A nanobody against Clostridioides difficile adenine deaminase

The nanobody covers a patch of Clostridioides difficile adenine deaminase made of one face of a helix and a neighbouring strand. The helix is rich in acidic side chains, with isoleucines and an asparagine among them, and the strand carries a lysine, a leucine and a histidine. All structures here are computed, and every change in binding is a prediction that has not been measured.

Target sequence: MNDLDKMEVDSVYKDGNLVNEEMFSNYNYEIKDKELLNTVKFKYINKEKIQLKVSEKNYVMEIVPYQILTNKVYESLPCADGYFVPNKEYSKLCVVERHRMTGNVAIAPLKGFGIKNGAIATTVAHDSHNIIVAGDNDDDILVAINYLKEIQGGYVIVSNGKVLAHLSLQVAGLISTFTAEEVQEITDNMLEIARKMEVPEYVDPFITLSFMALPVVPQIRLTDLGLFDVEEFKFI

Starting nanobody: QVQLVESGGGLVQAEGSLRLSCLVSGDTFPYLLLGWYRQAPGKQREFVARIRATGKTNYADSVRGRFTISKDNSKKTLYLQMGSLQPEDTAVYYCRLYEGDSYWGQGTQVTVSS

Here is the predicted structure of the unmutated complex.
């Protein structure tokens, strides 16, 4: 009897098997475990916590168009007083630990994301689901990071200190209470805003960011512990 | 808190027209995903029209060609121009904002007499 196809929210994550999307998207449920609604935990992050000290040349994560792979590039960065100054060509990528209050924040330069005058952030970041943000200026990066704490997870686009759009993913920072169709419309609207902010057509900002911390994908990745060389299997 | 205030409903003869308005609070209006829904007595609330930040629109099949959704960023106002109205268009019309939580206005009644 197919009545046994009913699934609990927790069962979606068990055994690594994908549950039927139709079943998942059609659930009408009240969120019964308040811990699932309060999963973005970190101390307030100020500008000093997201600074990256630079050398004459530095390792840079370079986006490969239409792929989840990155190139490991070694080149000079824009800087002031010995610290990386992000711009359109070199976004600042930040990974913020948000589960255990460790205080871990890691920073890397990201080439090819292409955002102008803003920041884009997500709590959906395989597999750790830490916060990942990319931006061309520190002020908008900080707004994005702290806004994800305020809404307890989701996607956000920030420009000139203002949240332009967001999608709440309030269940564990991963799951929306909107229908699948509504989520698609919201994310399509957000993608259009990202394009107006000059994110290139070959970059889907949320998909791309969601893989930047996955340490099994070559060549280099940014975890909350630092920049990781996948091929050498060591931190840089 | 975001506030949504509809106006412009009323009684209209079949084949007539009305324009609904929805005033939206906040200073991010140009970027909002906004829409109109309607609910007839004894029926479920149904989608009517949606407009993206870019101005791209989407319509329910039942209203395509008769209704036009638009917005005025300077007035922070969403519009629904309804033409060729029929008695089956009689409903309470709701303005909707698709942000974080779903925000709805209080609704405005449209009644189309035959």
């Amino acid at each position: 009897m197919n009545d046994l196809d009913k699934m609990e929210v927790d069962s979606v994550y068990k055994d690594g098997n994908l549950v039927n999307e139709e079943m998942f998207s059609n659930y009408n449920y009240e969120i019964k475990d308040k811990e699932l609604l309060n999963t973005v935990k970190f101390k307030y992050i100020n500008k000093e916590k997201i600074q990256l000290k630079v050398s004459e040349k530095n390792y840079v994560m370079e986006i490969v168009p239409y792929q989840i792979l990155t190139n490991k590039v070694y080149e000079s960065l824009p800087c002031a007083d010995g610290y990386f100054v992000p711009n359109k060509e070199y976004s600042k990528l930040c990974v913020v630990e948000r589960h255990r209050m460790t205080g871990n924040v890691a920073i890397a330069p990201l080439k090819g994301f292409g955002i102008k005058n803003g920041a884009i952030a997500t709590t959906v970041a395989h597999d750790s689901h830490n916060i990942i943000v990319a931006g061309d200026n520190d002020d908008d990066i900080l707004v994005a990071i702290n806004y994800l704490k305020e809404i307890q997870g989701g996607y956000v686009i920030v420009s000139n200190g203002k949240v332009l759009a967001h999608l709440s993913l309030q269940v564990a920072g991963l799951i929306s209470t909107f229908t699948a169709e509504e989520v698609q419309e919201i994310t399509d609207n957000m993608l259009e805003i990202a394009r107006k902010m000059e994110v290139p057509e070959y970059v889907d900002p949320f998909i791309t960011l969601s893989f930047m911390a996955l340490p099994v994908v070559p060549q280099i990745r940014l975890t909350d512990l630092g920049l990781f060389d996948v091929e050498e299997f060591k931190f840089i | 808190q975001v506030q949504l205030v509809e106006s412009g409903g009323g009684l209209v003869q079949a084949e007539g027209s009305l324009r609904l308005s929805c005033l939206v609070s906040g200073d991010t209006f140009p970027y909002l995903l906004l829409g109109w829904y309607r609910q007839a007595p004894g029926k479920q609330r149904e989608f009517v029209a949606r407009i993206r930040a870019t101005g791209k629109t989407n319509y329910a099949d039942s209203v395509r060609g008769r209704f036009t959704i638009s917005k005025d960023n300077s007035k922070k106002t969403l519009y629904l121009q309804m033409g060729s109205l029929q008695p089956e268009d009689t409903a309470v019309y709701y303005c909707r904002l698709y942000e974080g939580d779903s925000y709805w206005g209080q609704g405005t009644q449209v009644t189309v007499s035959s």

Numbering is sequential along each chain, with no antibody scheme. At the start, the binder's CDR1 spans strand and helix, CDR2 faces the helix, and CDR3 reaches both the helix and the target's His166. All mutations are in the binder, and each trial is made from, and compared with, the running best.

Trial 1 is Tyr31Phe + Leu32Ala + Ala53Val. In CDR1, Tyr31 lies against the target's Leu164 and Ile193 and hydrogen bonds through its backbone to the target's Asn189, which Leu32 only grazes. Ala53 in CDR2 also makes a backbone hydrogen bond to Asn189. Computed binding goes up, and this variant becomes the running best. Phe31 and Ala32 keep the old contacts, while Val53 retains its hydrogen bond and adds contact with the target's Asn189, Glu192, Ile193 and Lys196. The branched side chain plausibly fills space along the helix, although this trial cannot divide the credit among the mutations.

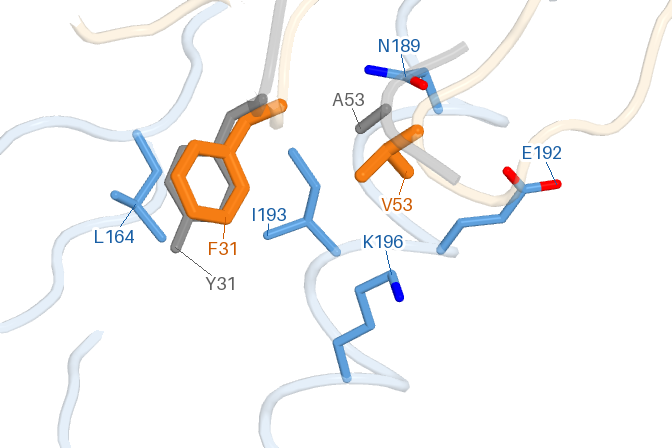
Ala53Val and Tyr31Phe near the target's Leu164, Asn189, Glu192, Ile193 and Lys196, with old side chains gray, new ones orange and target residues blue. The close-ups each come from a single predicted structure, whose polar contacts are dashed; the description keeps to bonds found in a majority of the models.

Trial 2 is Phe31Tyr + Ala32Ser + Thr54Ser. Phe31 rests on the target's Leu164 and Ile193, Ala32 is at the fringe of the interface, and Thr54 in CDR2 touches and hydrogen bonds to the target's Glu192. The set is predicted to be neutral, and the running best stands. Tyr31 makes the same contacts as phenylalanine, Ser32 stays peripheral, and Ser54 keeps the bond to Glu192 and adds one from its backbone. Either aromatic ring seems acceptable at 31, as does either small hydroxyl side chain at 54.

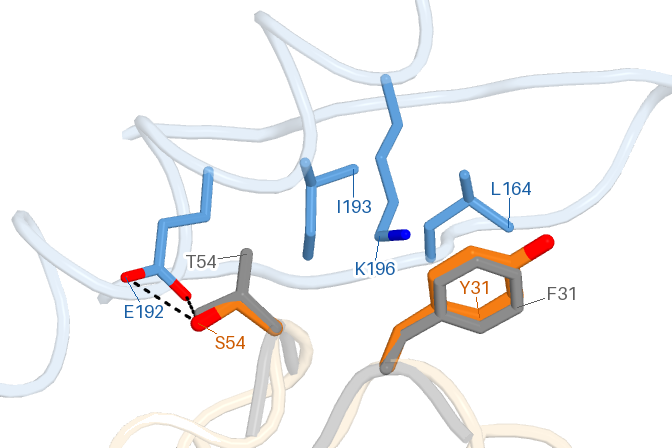
Phe31Tyr and Thr54Ser with the target's Leu164, Glu192, Ile193 and Lys196.

Trial 3 is Arg52Tyr + Thr54His + Gly100Tyr. Arg52 in CDR2 forms salt bridges with the target's Glu185, Asp188 and Glu192, and Thr54 bonds to that same Glu192. The backbone of Gly100 in CDR3 bonds to the target's His166. The variant is expected to be a much weaker binder and is dropped. It cannot be placed reliably on the target, so its contacts are unknown. Losing a positive charge among carboxylates and putting rings where small residues sat are both plausible causes.

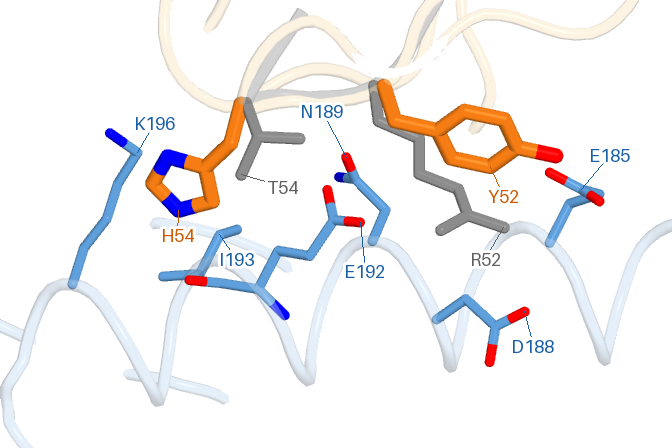
Arg52Tyr and Thr54His, overlaid on the earlier design's pose, with the target's Glu185, Asp188, Asn189, Glu192, Ile193 and Lys196.

Trial 4 is Ala32Leu + Val53Pro + Ser102Gly. Ala32 hardly meets the target, Val53 sits against the helix with its backbone bonded to the target's Asn189, and Ser102 in CDR3 touches the target's Phe178. Computed binding goes down sharply, so none of these is kept. No dependable model of the complex emerges. Leucine at 32 was already present at the start, which makes proline a likelier suspect: it has no backbone NH to donate and restricts the shape of the loop. An effect of Gly102 cannot be excluded.

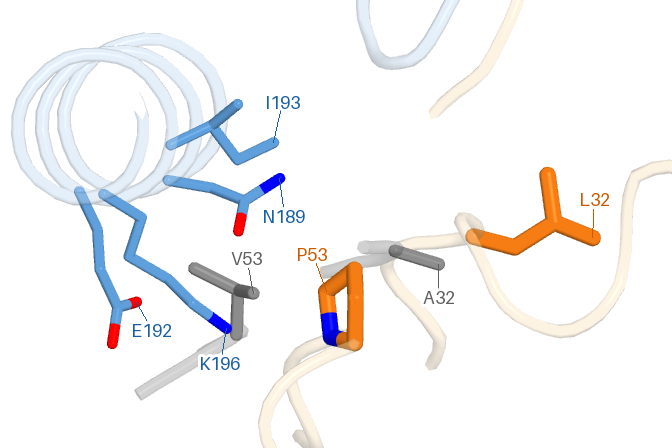
Val53Pro and Ala32Leu with the target's Asn189, Glu192, Ile193 and Lys196.

Trial 5 is Arg50Glu + Arg96Glu + Gly100Ala. Arg50 in CDR2 pairs with the target's Glu185, Arg96 in CDR3 pairs with Glu182, and the Gly100 backbone bonds to His166. This combination is computed to be strongly unfavorable and is set aside. The model does not settle on a trustworthy binding position. The charge reversals would put carboxylates opposite carboxylates, so repulsion is the natural inference, with the part played by Ala100 unknown.

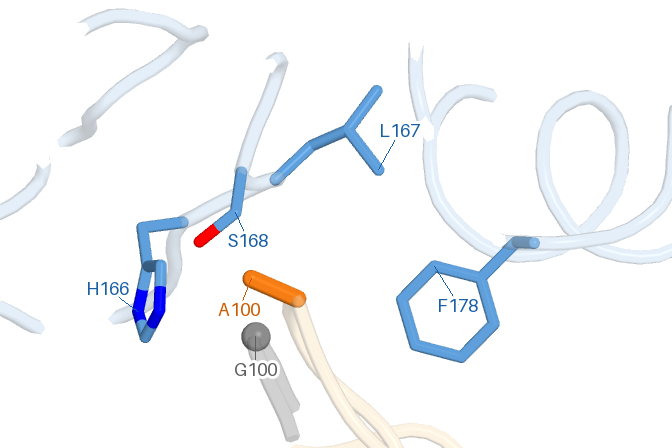
Gly100Ala, overlaid on the earlier design's pose, with the target's His166, Leu167, Ser168 and Phe178.

Trial 6 is Tyr98Met alone. Tyr98 in CDR3 leans on the target's Ile186. The variant is about level with the running best by the score and does not replace it. Met98 keeps the Ile186 contact and also reaches the target's Phe178 and Glu182. A flexible nonpolar chain can apparently stand in for the ring, but touching more residues brings no clear predicted gain.

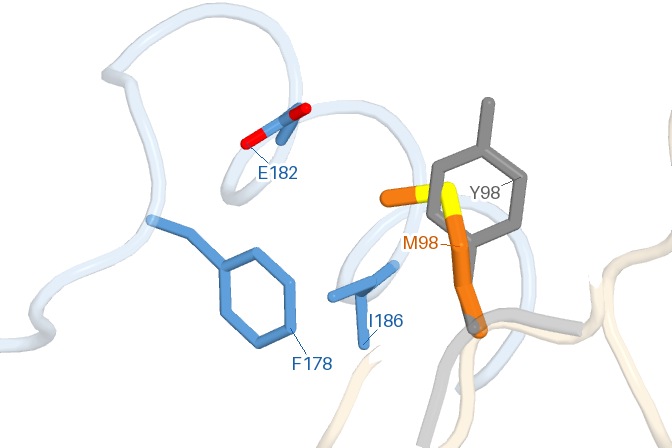
Tyr98Met with the target's Phe178, Glu182 and Ile186.

Trial 7 is Asn58His. Asn58, at the end of CDR2, just brushes the target's Glu185. Computed binding is essentially unchanged, and Asn58 stays. His58 has no lasting contact with the target, which suggests that this position contributes little with either residue.

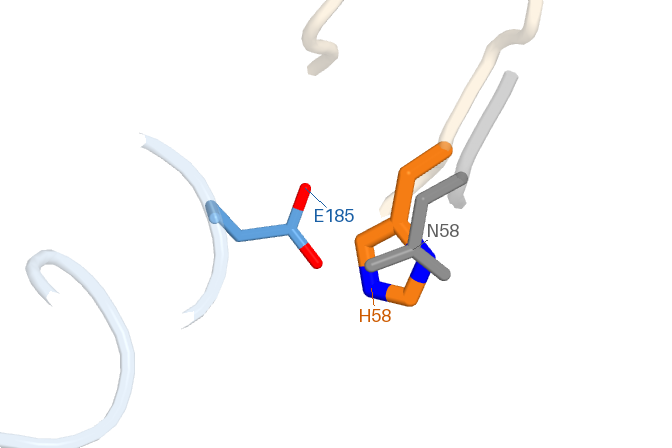
Asn58His with the target's Glu185.

Trial 8 is Glu99Asn. Glu99 in CDR3 lies against the target's His166 on the strand. The mutation is predicted to be beneficial and joins the running best. Asn99 forms a hydrogen bond between its own backbone and that of His166, and the binder's Asp101 now touches the histidine. Further off, the Thr54 backbone bonds to the target's Glu192, while Arg52 loses its salt bridge to Glu185 and Leu33 its contact with Ile186. The gain may come from the main-chain pairing, from removing a negative charge near an acidic surface, or from both.

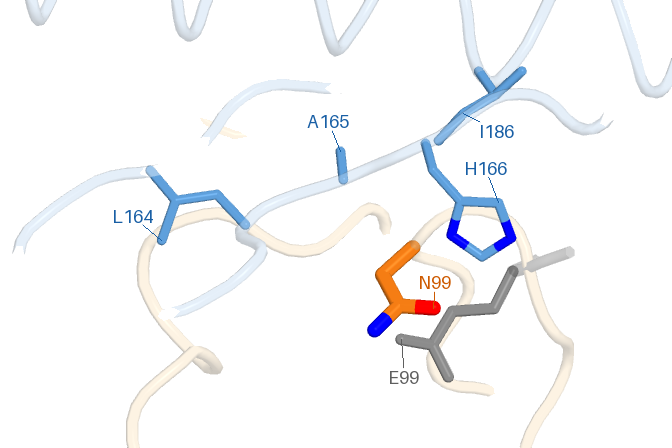
Glu99Asn with the target's Leu164, Ala165, His166 and Ile186.

Trial 9 is Phe31Ile + Ala32Ser + Tyr98Thr. Phe31 covers the target's Leu164 and Ile193, Ala32 skims Asn189, and Tyr98 covers Ile186. The variant is inferior by the score and is not kept. The new residues touch the same partners, but the binder's Thr28 in CDR1 loses contact with the target's Leu164, and Asp101 with His166. Ser32 was part of the neutral set in trial 2, so the likelier explanation is that smaller, branched side chains at 31 or 98 cover the nonpolar surface less fully.

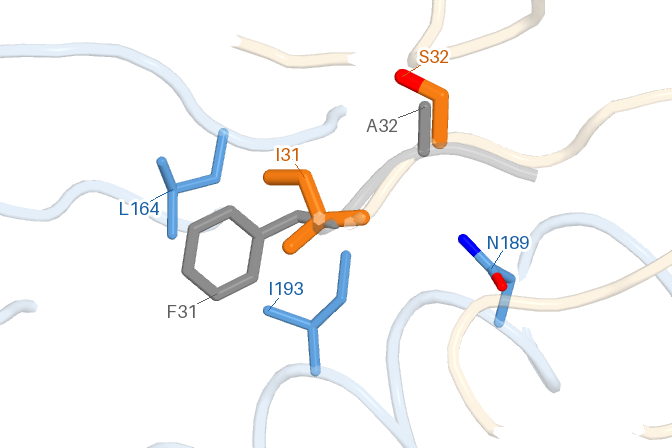
Phe31Ile and Ala32Ser with the target's Leu164, Asn189 and Ile193.

Trial 10 is Val53Ala, a return to the starting residue. Val53 nestles among the target's Asn189, Glu192, Ile193 and Lys196. Computed binding goes down, so valine remains. Ala53 holds the backbone bond to Asn189 but loses the side-chain contacts. This single mutation isolates the predicted value of valine and suggests that it supplied at least part of the gain in trial 1.

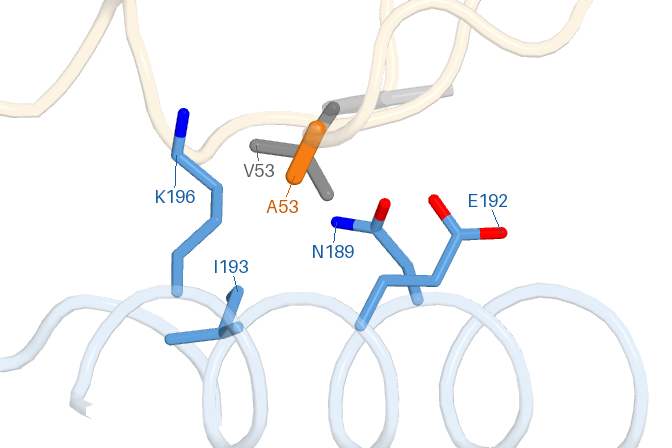
Val53Ala with the target's Asn189, Glu192, Ile193 and Lys196.

Trial 11 is Val53Phe + Tyr98Trp + Gly100Asp. Val53 fits against the helix, Tyr98 contacts the target's Ile186, and Gly100 now only grazes His166 and Ile186. The set is predicted to be highly deleterious, leaving the running best unchanged. Phe53 still reaches the target's Glu192, Ile193 and Lys196, Trp98 adds Glu182, and Asp100 lightly touches Phe178. However, the backbone bonds from Thr54 to Glu192 and from Asn99 to His166 disappear. The larger rings may displace the loops, and the added negative charge may also cost something.

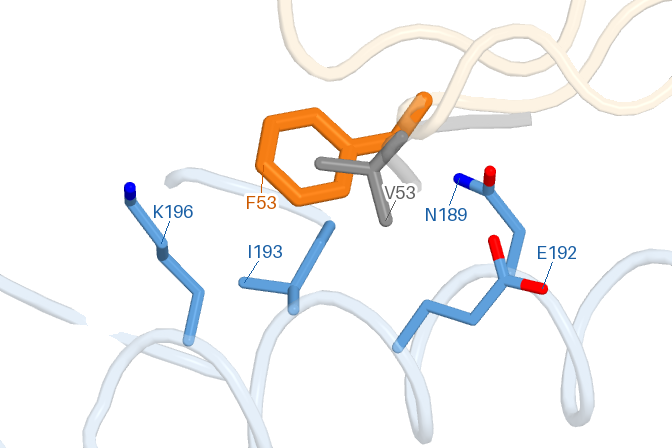
Val53Phe with the target's Asn189, Glu192, Ile193 and Lys196.

Trial 12 is Asp27Tyr + Phe31Leu + Leu33Gln, all in CDR1. Asp27 forms a salt bridge with the target's Lys162, Phe31 lies over Leu164 and Ile193, and Leu33 rests against Glu185 and Asn189. The variant is far inferior by the score and is discarded. Its placement on the target is too uncertain to read contacts from. The loop gives up a charge pair, an aromatic ring and a nonpolar side chain at once, and any of these could matter.

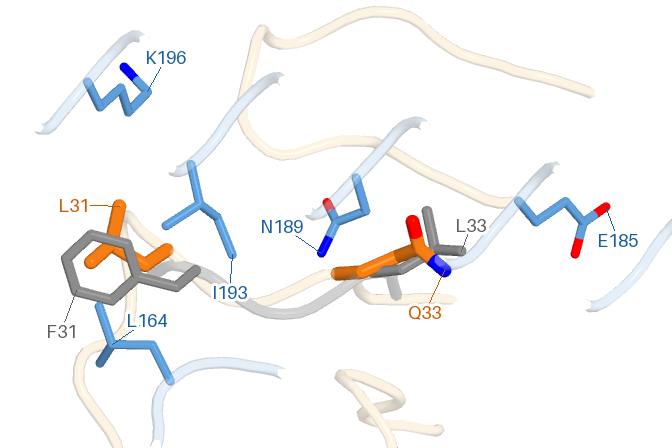
Phe31Leu and Leu33Gln with the target's Leu164, Glu185, Asn189, Ile193 and Lys196.

Trial 13 is Thr28Asp + Phe31Gln + Gly100Leu. Thr28 and Phe31 both touch the target's Leu164, and Gly100 sits loosely beside His166. A much weaker binder is expected, and the mutations are not carried forward. Asp28 makes no stable contact, and Gln31 keeps Ile193 and the Asn189 bond but leaves Leu164. Leu100 reaches the target's Val163, Ala165 and His166 and bonds to the histidine through its backbone, while the main-chain pairing of Asn99 is lost. Polar residues probably suit Leu164 poorly, and a side chain at 100 may disturb its neighbour.

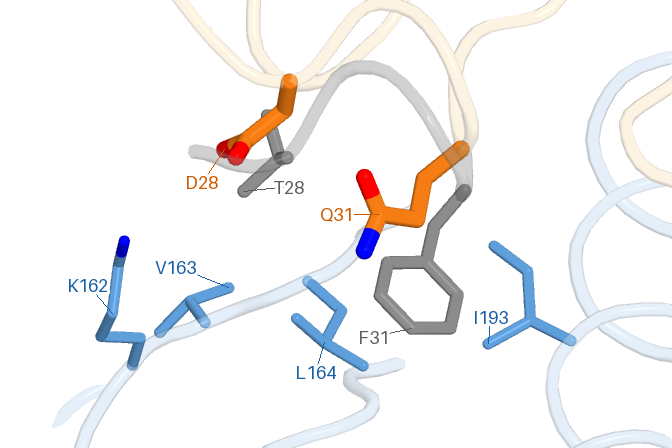
Phe31Gln and Thr28Asp with the target's Lys162, Val163, Leu164 and Ile193.

Trial 14 is Leu33Met + Arg50Leu + Asp101Arg. Leu33 contacts the target's Glu185 and Asn189, Arg50 forms a salt bridge with Glu185, and Asp101 touches His166. Computed binding falls steeply, and the running best is retained. The nanobody shifts on the target, with Met33 adding contact with Ile186 and Arg101 pairing with the target's Glu150. Leu50 still touches Glu185 but cannot balance its charge. That loss is a plausible cause, consistent with trial 5, although Arg52 picks up a bridge to Glu185 and the shift makes attribution uncertain.

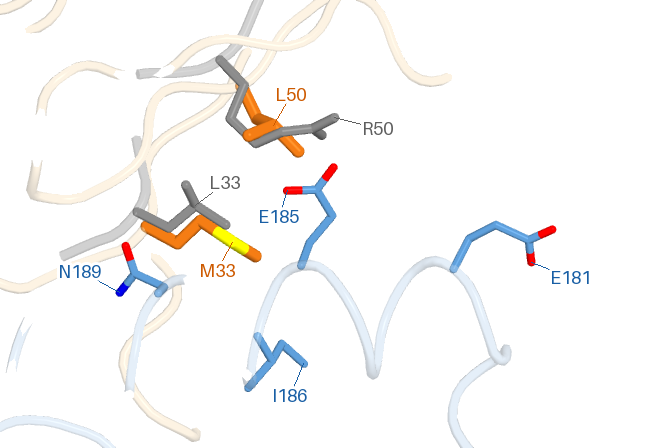
Leu33Met and Arg50Leu with the target's Glu181, Glu185, Ile186 and Asn189.

The best design overall comes from trial 8 and carries Tyr31Phe + Leu32Ala + Ala53Val + Glu99Asn. It is expected to be a much stronger binder than the start, and its interface is modelled with confidence.

Final nanobody: QVQLVESGGGLVQAEGSLRLSCLVSGDTFPFALLGWYRQAPGKQREFVARIRVTGKTNYADSVRGRFTISKDNSKKTLYLQMGSLQPEDTAVYYCRLYNGDSYWGQGTQVTVSS

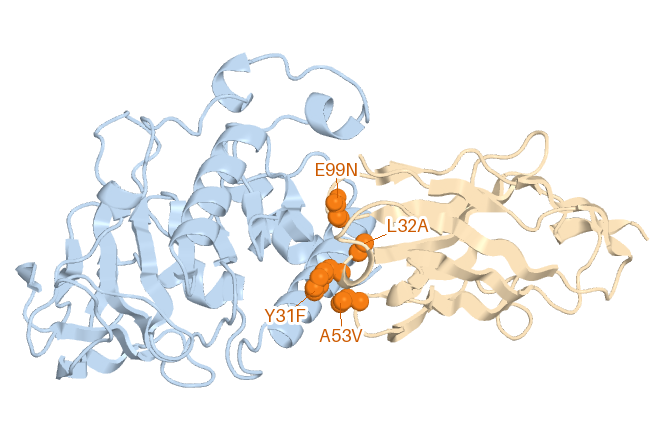
The whole final complex, with the target pale blue, the binder pale orange and side chains that differ from the start as orange spheres.

Against this target, the predictions favor positive charge facing the acidic helix: the binder's Arg50, Arg52, Lys56 and Arg96 together pair with the target's Glu182, Glu185, Asp188 and Glu192. They favor an aromatic ring at binder position 31 over the target's Leu164 and Ile193, valine at 53, a small hydroxyl residue at 54, and tyrosine or methionine at 98 against Ile186. The backbones of 31 and 53 bond to the target's Asn189. On the strand, asparagine at 99 is preferred to glutamate and pairs with the His166 backbone, while the binder's Asp27 meets Lys162. Binder positions 32 and 58 look tolerant of the residues tried.

Shrinking Val53 to alanine is computed to be unfavorable on its own. The other warnings come from combined mutations and are less certain: the predictions disfavor removing or reversing the arginine charges, proline or a large ring at 53, nonaromatic residues at 31, and replacing Gly100.